The target is a polysaccharide lyase beta-sandwich domain-containing protein from Bacteroides.

Target sequence: MTRTIMHGLAPKDATYAYSVLIQPTVEELAAAQKDPGYSILRRDRQAHIVFDRASGVTGYAAFEAVSLPEDEVVADIVPETMVMRRTAEDGTLVVSVCDPDLHIKEKTYTTPEPSAPSFKTIHLKGNWSLAAPNEKVKIQPVGDTTEITVTCQHGRPVEFRLKK

Starting minibinder: MSERLKKVIKEVVPEVTPFSAEVLADLVERYRKGEPISDILLFFLLLMVPVPEGYGGPEDIVREIDRRMNS

The two are predicted to dock like this:
């Protein structure tokens, strides 16, 4: 009995699709060299991290489990997770978390059934509490960090605020 | 962010969350000024913004918002 070898299986998750789609052009590389108002803080196999000075937003794409000892806010991220954060003027931390795989599936509207929920875990440095209750967010202290578990479903981001 | 820009963003992307709307507004303002924007940051933000029916991709949303701001 002969089996067809399945070569180059189509990418099955948003992390692979993201990695393939986000390639700088020559023009983008030249612009970055001119101080574009943002910093590439990390770009490797485990994660991409960008800080935008104008908006104060830091974006994280974690493809593998990643520890961030040099980051001011995030201690680690469980993959595959995308995070956006900004510190507001009042010191509250505004956070948005999504499962990139669910977002792509729901965004196409060709998937007949919604994805099962996924649980995304991040650890923040220091002791944070929710500024307002959120049914999709669980939070607890873990040593000197704060563990946040986010329930992601339907390709939608979960947005919440934290305070100390 | 101007109140008109907030209105236009909600018209183009009705399901936008407050945080994503603020970031999208910043991107549009910079796009209108010709200032450089990281494709990586743009892709992060637009993955957090559902692409409405009738648009080919995230950059089309920014262009449509800009177009409406100019009318």
């Amino acid at each position: 009995m002969t089996r067809t070898i399945m070569h180059g299986l189509a990418p099955k998750d948003a992390t692979y699709a993201y990695s393939v789609l986000i390639q700088p052009t020559v023009e983008e590389l030249a612009a970055a060299q001119k101080d574009p108002g943002y910093s590439i803080l990390r770009r490797d196999r485990q994660a991409h991290i960008v800080f935008d000075r104008a908006s104060g937003v830091t974006g994280y794409a974690a493809f593998e489990a990643v520890s961030l000892p040099e980051d001011e806010v995030v201690a680690d991220i469980v993959p595959e997770t995308m995070v956006m954060r900004r510190t507001a003027e009042d010191g509250t931390l505004v956070v948005s978390v999504c499962d990139p795989d669910l977002h792509i599936k729901e965004k196409t509207y060709t998937t007949p059934e919604p994805s099962a929920p996924s649980f995304k875990t991040i650890h923040l440095k220091g002791n944070w509490s929710l500024a307002a209750p959120n049914e999709k967010v669980k939070i607890q202290p873990v040593g000197d960090t704060t563990e946040i578990t986010v329930t992601c479903q339907h390709g939608r981001p979960v947005e919440f605020r934290l305070k100390k | 962010m101007s109140e008109r820009l907030k209105k236009v963003i909600k018209e183009v992307v009705p399901e936008v969350t407050p945080f994503s709307a603020e970031v999208l507004a910043d991107l549009v303002e910079r796009y209108r000024k010709g200032e450089p924007i990281s494709d990586i940051l743009l892709f992060f933000l637009l993955l957090m913004v559902p692409v409405p029916e009738g648009y080919g991709g995230p950059e089309d949303i920014v262009r449509e918002i800009d177009r409406r701001m100019n009318s």

Every structure and every change in binding described here is computed rather than measured.

The first candidate carries E22R, in the binder's second helix, where E22 forms a salt bridge with target R86. Here's the takeaway: predicted binding deteriorates sharply. No reliable bound arrangement emerges, probably because an attractive charge pair becomes a repulsive one. The starting design remains the running best.

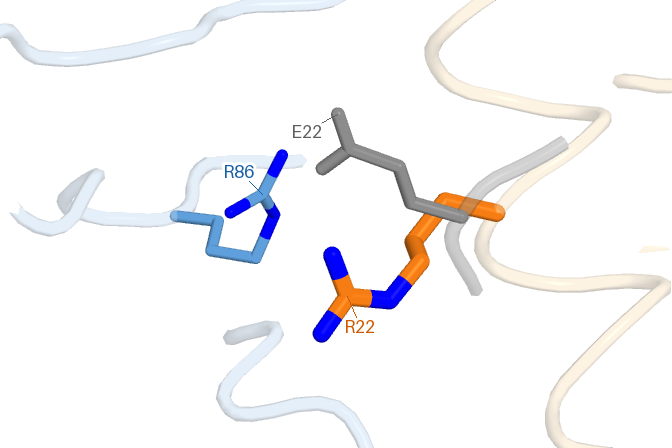
E22R beside target R86, with the old side chain in gray, the new one in orange and the target in blue. Only one of the repeated predictions is pictured each time, with dashes for its possible hydrogen bonds; a bond that most other predictions lack is treated as absent in the text.

Next come L45F and M48W in the third helix. Binder L45 rests on target M84, and binder M48 on target M82, V83, M84, S96 and C98. Checked in silico, the pair looks like a major downgrade. The binder's placement becomes uncertain; the larger rings may crowd this patch, though neither can be blamed alone.

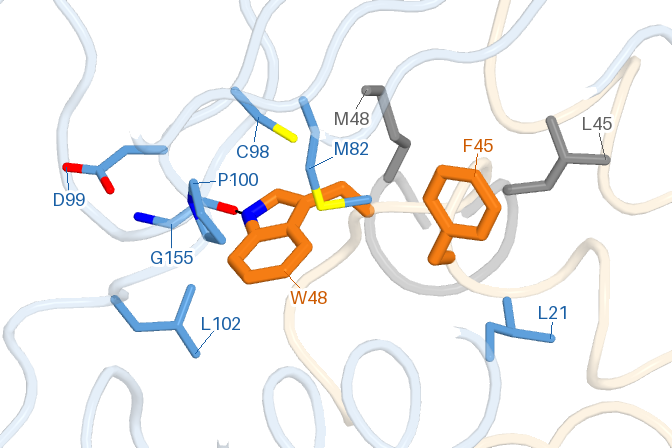
L45F and M48W, with target residues including M82, C98 and L102.

E22V replaces the partner of target R86 with a small hydrophobic residue. With it, the binder is predicted to grip the target far worse, and it has no dependable pose. Valine is uncharged, so losing the salt bridge may be enough, although valine also suits helices poorly.

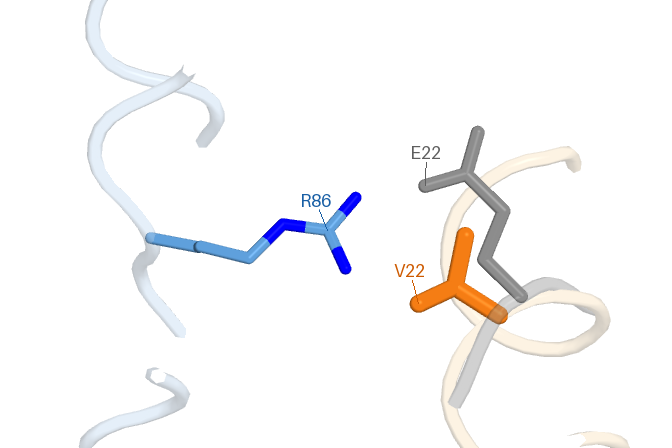
E22V laid onto the earlier pose, beside target R86.

E22P and L45P alter the helical residues that meet target R86 and M84, respectively. If the binder undergoes both substitutions, its complex is expected to form much less readily. No convincing pose results. Proline lacks the backbone hydrogen that holds a helix together, so distortion may compound the lost salt bridge.

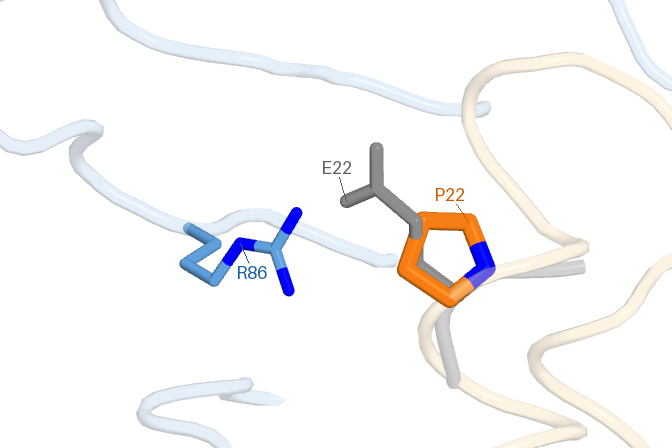
E22P laid onto the earlier pose, with target R86.

Now take P18A and S38A. Binder P18, in the second helix, grazes target E159, while binder S38, in a loop, lies against target Y38. Predicted binding gets much worse, with no trustworthy pose. These modest contacts do not explain so large a loss.

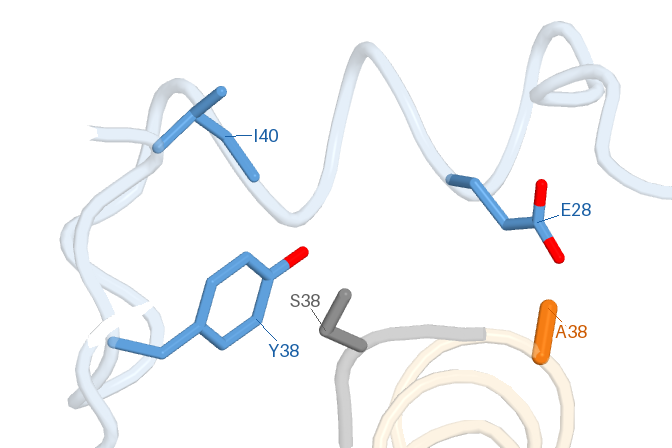
S38A laid onto the earlier pose, with target E28, Y38 and I40.

E22K comes with L47H. Binder E22 pairs with target R86; binder L47, in the third helix, touches target M82 and makes a backbone hydrogen bond with target H103. In the model, these substitutions render the binder far less sticky, and its position is unresolved. Charge reversal and a polar ring on a hydrophobic patch could both contribute.

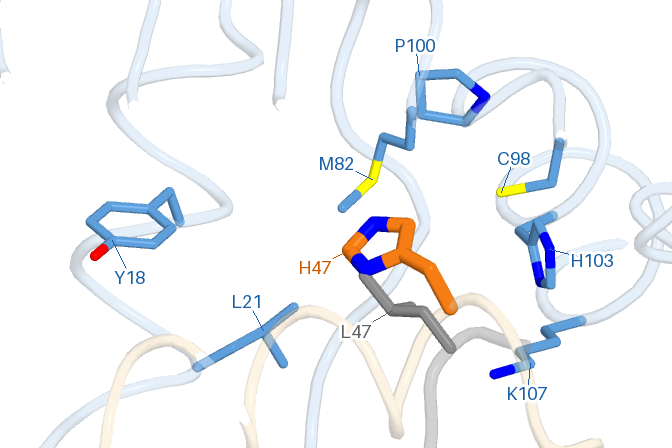
L47H, with target residues including M82, C98 and H103.

L41N and L46V both lie in the third helix, where L41 contacts target D52 and L46 only brushes target H103. The takeaway here is that predicted binding improves. The binder shifts, its N41 hydrogen-bonding to target Y38 and its V46 settling against target A17, L21 and M82. Binder V23, R30 and I40 gain contacts with target M84, Y38 and A32, respectively, while binder S38, I40 and F43 lose those with target Y38, V50 and Y18. A neutral polar group may suit position 41, but either substitution could drive the gain. Both are carried forward in the new running best.

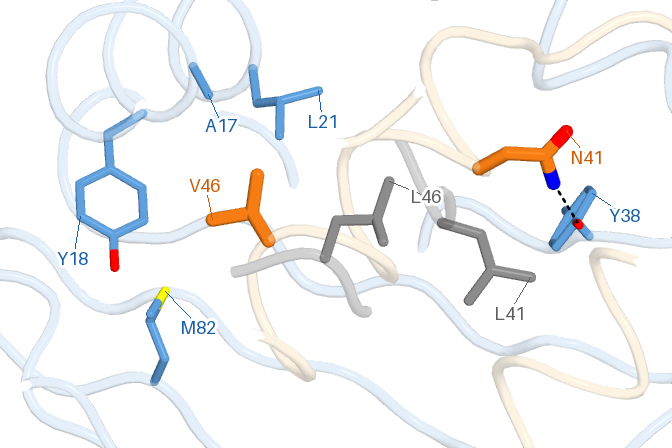
L41N and L46V, with the old binder laid onto the new pose near target A17, L21, Y38 and M82.

The next candidate combines E22K, at the salt bridge to target R86, with L42W, at a third-helix position that skims target L21. Checked computationally, it looks like a severe downgrade. No clear pose emerges. Repulsion from target R86 fits the earlier results, leaving the tryptophan's own effect unknown.

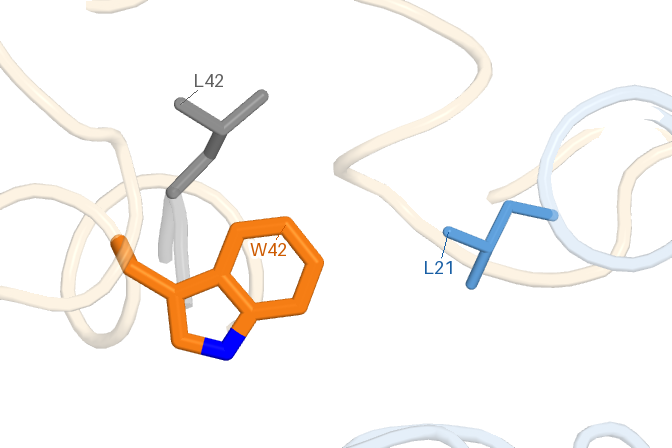
L42W beside target L21.

I40L changes a third-helix residue that sits against target A32 and Y38. With it, the modelled binder grips the target much worse and cannot be placed reliably. Leucine keeps the size and hydrophobicity but moves the branch point, suggesting that shape matters here.

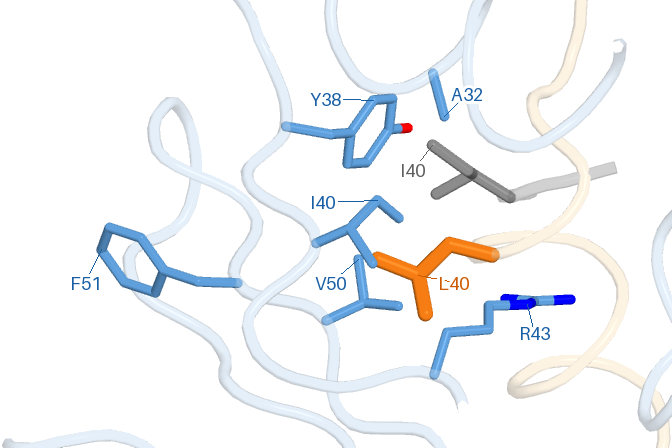
Binder I40L laid onto the earlier pose, with target residues including A32, Y38 and V50.

F19M lies in the second helix. Binder F19 nestles among target V57, M84, R85, R86, V94, V95, S96 and E159, with a backbone hydrogen bond to the last. If the binder undergoes this substitution, its complex is predicted to form more readily. M19 keeps the hydrogen bond and all the packing except that against target E159. Binder V23 moves from target M84 to V57, binder F44 moves from target V57 to G59, and binder R30 loses its salt bridge to target D52. Flexible methionine may fit these strands more comfortably than a rigid ring. F19M joins the running best.

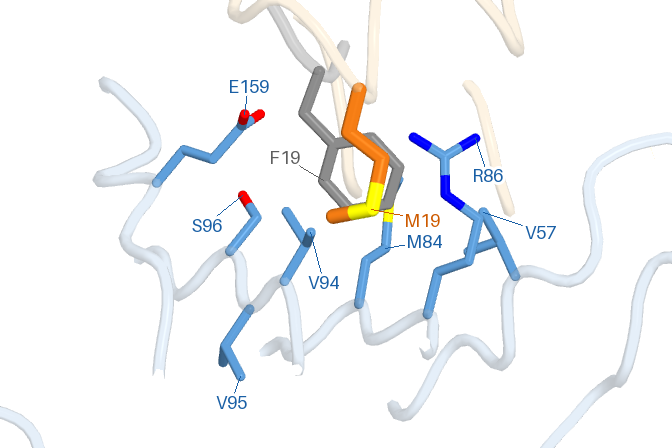
F19M among target V57, M84, R86, V94, V95, S96 and E159.

Now, when it comes to N41D, which puts a charge on the residue hydrogen-bonded to target Y38, predicted binding gets worse. The pose shifts, yet D41 keeps the bond and also packs against that tyrosine, so the contacts alone do not explain the loss. Partly burying a carboxylate may be costly. N41 stays.

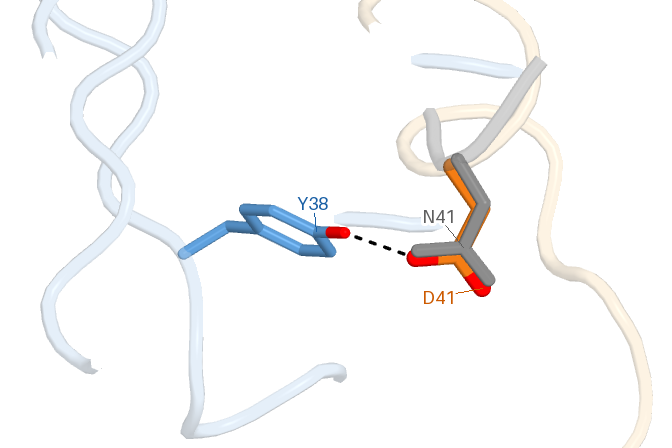
N41D beside target Y38.

L47T changes a leucine that now covers target G59, M82 and M84. By prediction, it makes the binder much less sticky toward the target. No dependable pose remains; threonine is probably too short and polar for this methionine-rich surface.

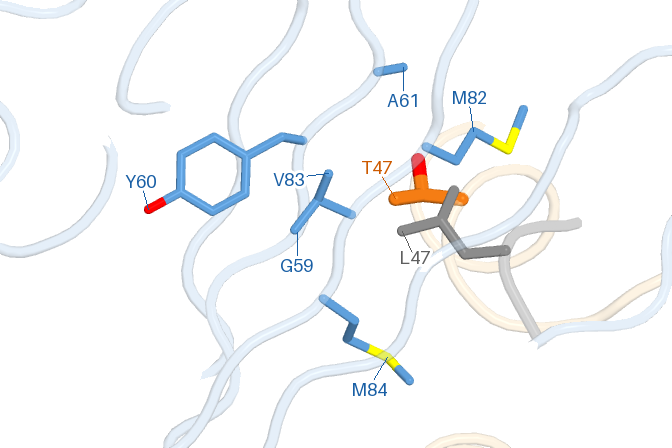
L47T, with target residues including G59, M82 and M84.

M48D and G56A come together. Binder M48 now leans on target M84, while binder G56, in a loop, has no regular target contact. The takeaway is that computed binding deteriorates greatly, leaving no credible pose. A charge against hydrophobic surface is a likely cause, though the loop may also need glycine's flexibility.

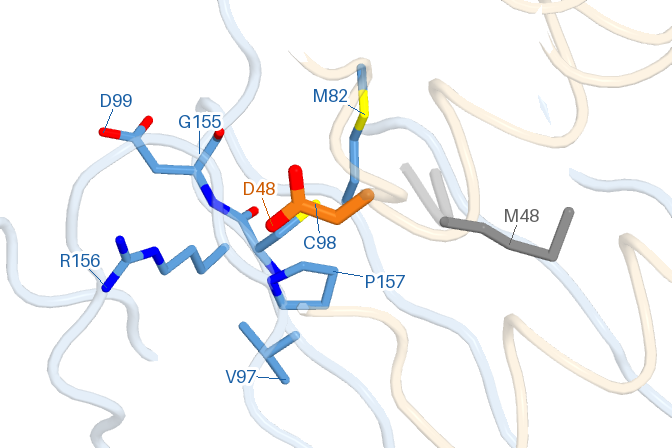
M48D laid onto the earlier pose, with target residues including M82, C98 and P157.

R30H alters a second-helix arginine that now makes a salt bridge with target D35 and a hydrogen bond with target Y38. In silico, this looks like a large downgrade. H30 holds no lasting contact, although binder D26 gains packing against target A54 and a hydrogen bond to the backbone of target S55. Histidine probably lacks the reach and charge to replace arginine.

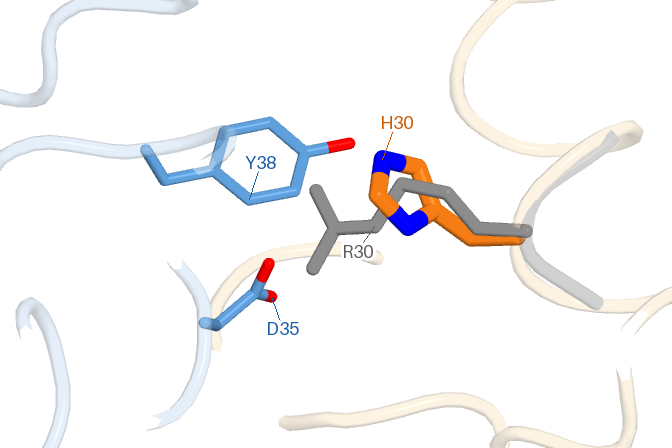
R30H, with the old binder laid onto the new pose near target D35 and Y38.

V51N, in a loop, and D66E, in the fourth helix, change two binder residues with no consistent target contact. With both, the binder is predicted to grip the target better. In a shifted pose, N51 lies against target L102 and G155 and hydrogen-bonds to the backbone of target H154, while binder P50 gains target C98 and P157. E66 remains unengaged, which points toward the loop as the source of the gain, though neither substitution is tested alone. Both enter the running best.

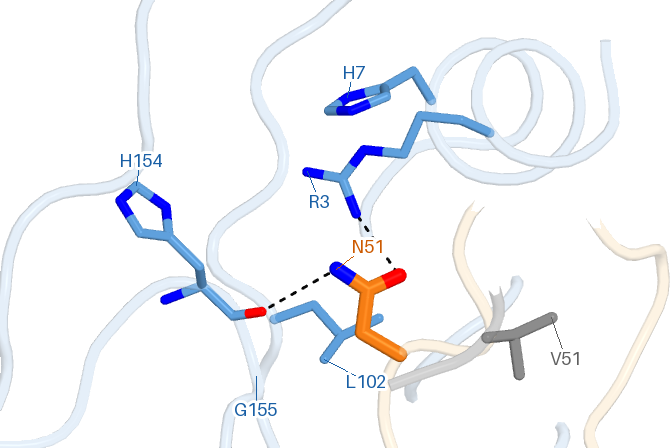
V51N, with target residues including L102, H154 and G155.

P18S is paired with N51L. Binder P18 now rests on target E159, and binder N51 meets target L102, H154 and G155. With these changes, the complex is expected to form far less readily. The pose moves: S18 hydrogen-bonds to target E159 and binder E15 forms a salt bridge with target R156, but L51 disengages and binder P50 loses target C98. Leucine's side chain cannot hydrogen-bond, which may release the loop; losing proline's rigidity could also matter.

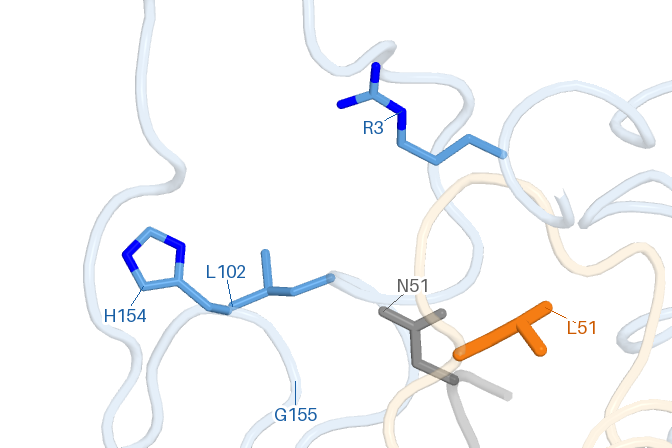
N51L, with target R3, L102, H154 and G155.

Now consider L42F and Y55Q. Binder L42 lightly touches target L21, and binder Y55, in a loop, has no persistent target partner. Modelled binding gets far worse. Neither new residue engages the target steadily. As the pose shifts, binder E15, R30 and F43 gain target R156, D52 and A61, respectively, while binder P50 loses target G155. These contacts leave the size of the loss unexplained.

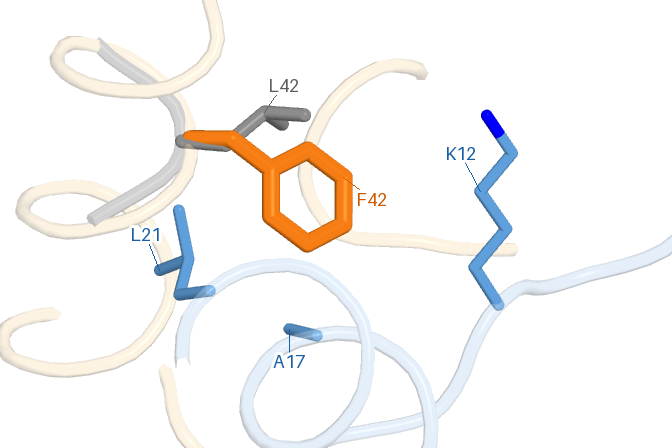
L42F, with target K12, A17 and L21.

E22L and N41L replace the binder's salt bridge partner for target R86 and a hydrogen bond partner for target Y38. In the model, they render the binder far less sticky. The pose shifts, with L22 against target R86 and L41 against target Y38, V50 and D52. Binder R30 trades its bond to target Y38 for one to the backbone of target G37, and binder P18 loses target E159. Binder E15 exchanges packing for a salt bridge with target R156, and binder D26 reaches target A54. The new contacts apparently cannot repay the lost polar bonds.

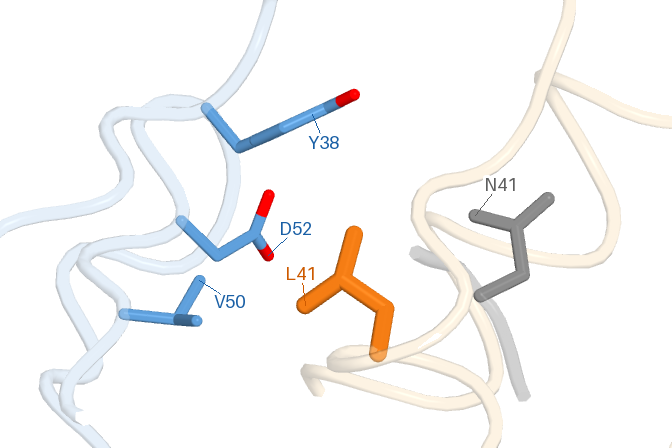
N41L, with target Y38, V50 and D52.

The best design overall carries F19M, L41N, L46V, V51N and D66E. It is predicted to bind far better than the start, and its interface is modelled with confidence.

Final sequence: MSERLKKVIKEVVPEVTPMSAEVLADLVERYRKGEPISDINLFFLVLMVPNPEGYGGPEDIVREIERRMNS

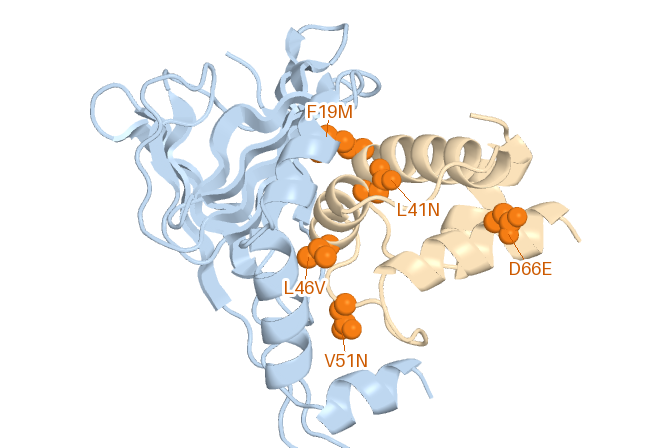
The whole final complex, with the target pale blue, the binder pale orange and the side chains that differ from the start as orange spheres.

Against this target, the predictions favor a hydrophobic center with carefully matched shapes. Binder position 19 prefers methionine to phenylalanine on the strands around target V57, M84 and V94. Binder V46, L47 and M48 cover target M82 and M84, and binder position 40 prefers isoleucine to leucine beside target A32 and Y38. Binder F43 and F44 add aromatic packing around target V50 and G59, though neither is varied.

Around that center, the predictions favor specific polar partners on the binder: glutamate at 22 for target R86, arginine at 30 and neutral asparagine at 41 for target Y38, and probably asparagine at 51 for the target loop at H154 and G155. They disfavor removing the acid at 22, shortening the arginine at 30, placing an acid at 41 or putting a small polar residue at 47. Less certainly, since the evidence comes from paired substitutions, they also disfavor charge or extra bulk at 48, aromatics at 42 or 45, new prolines within helices, and replacing P18.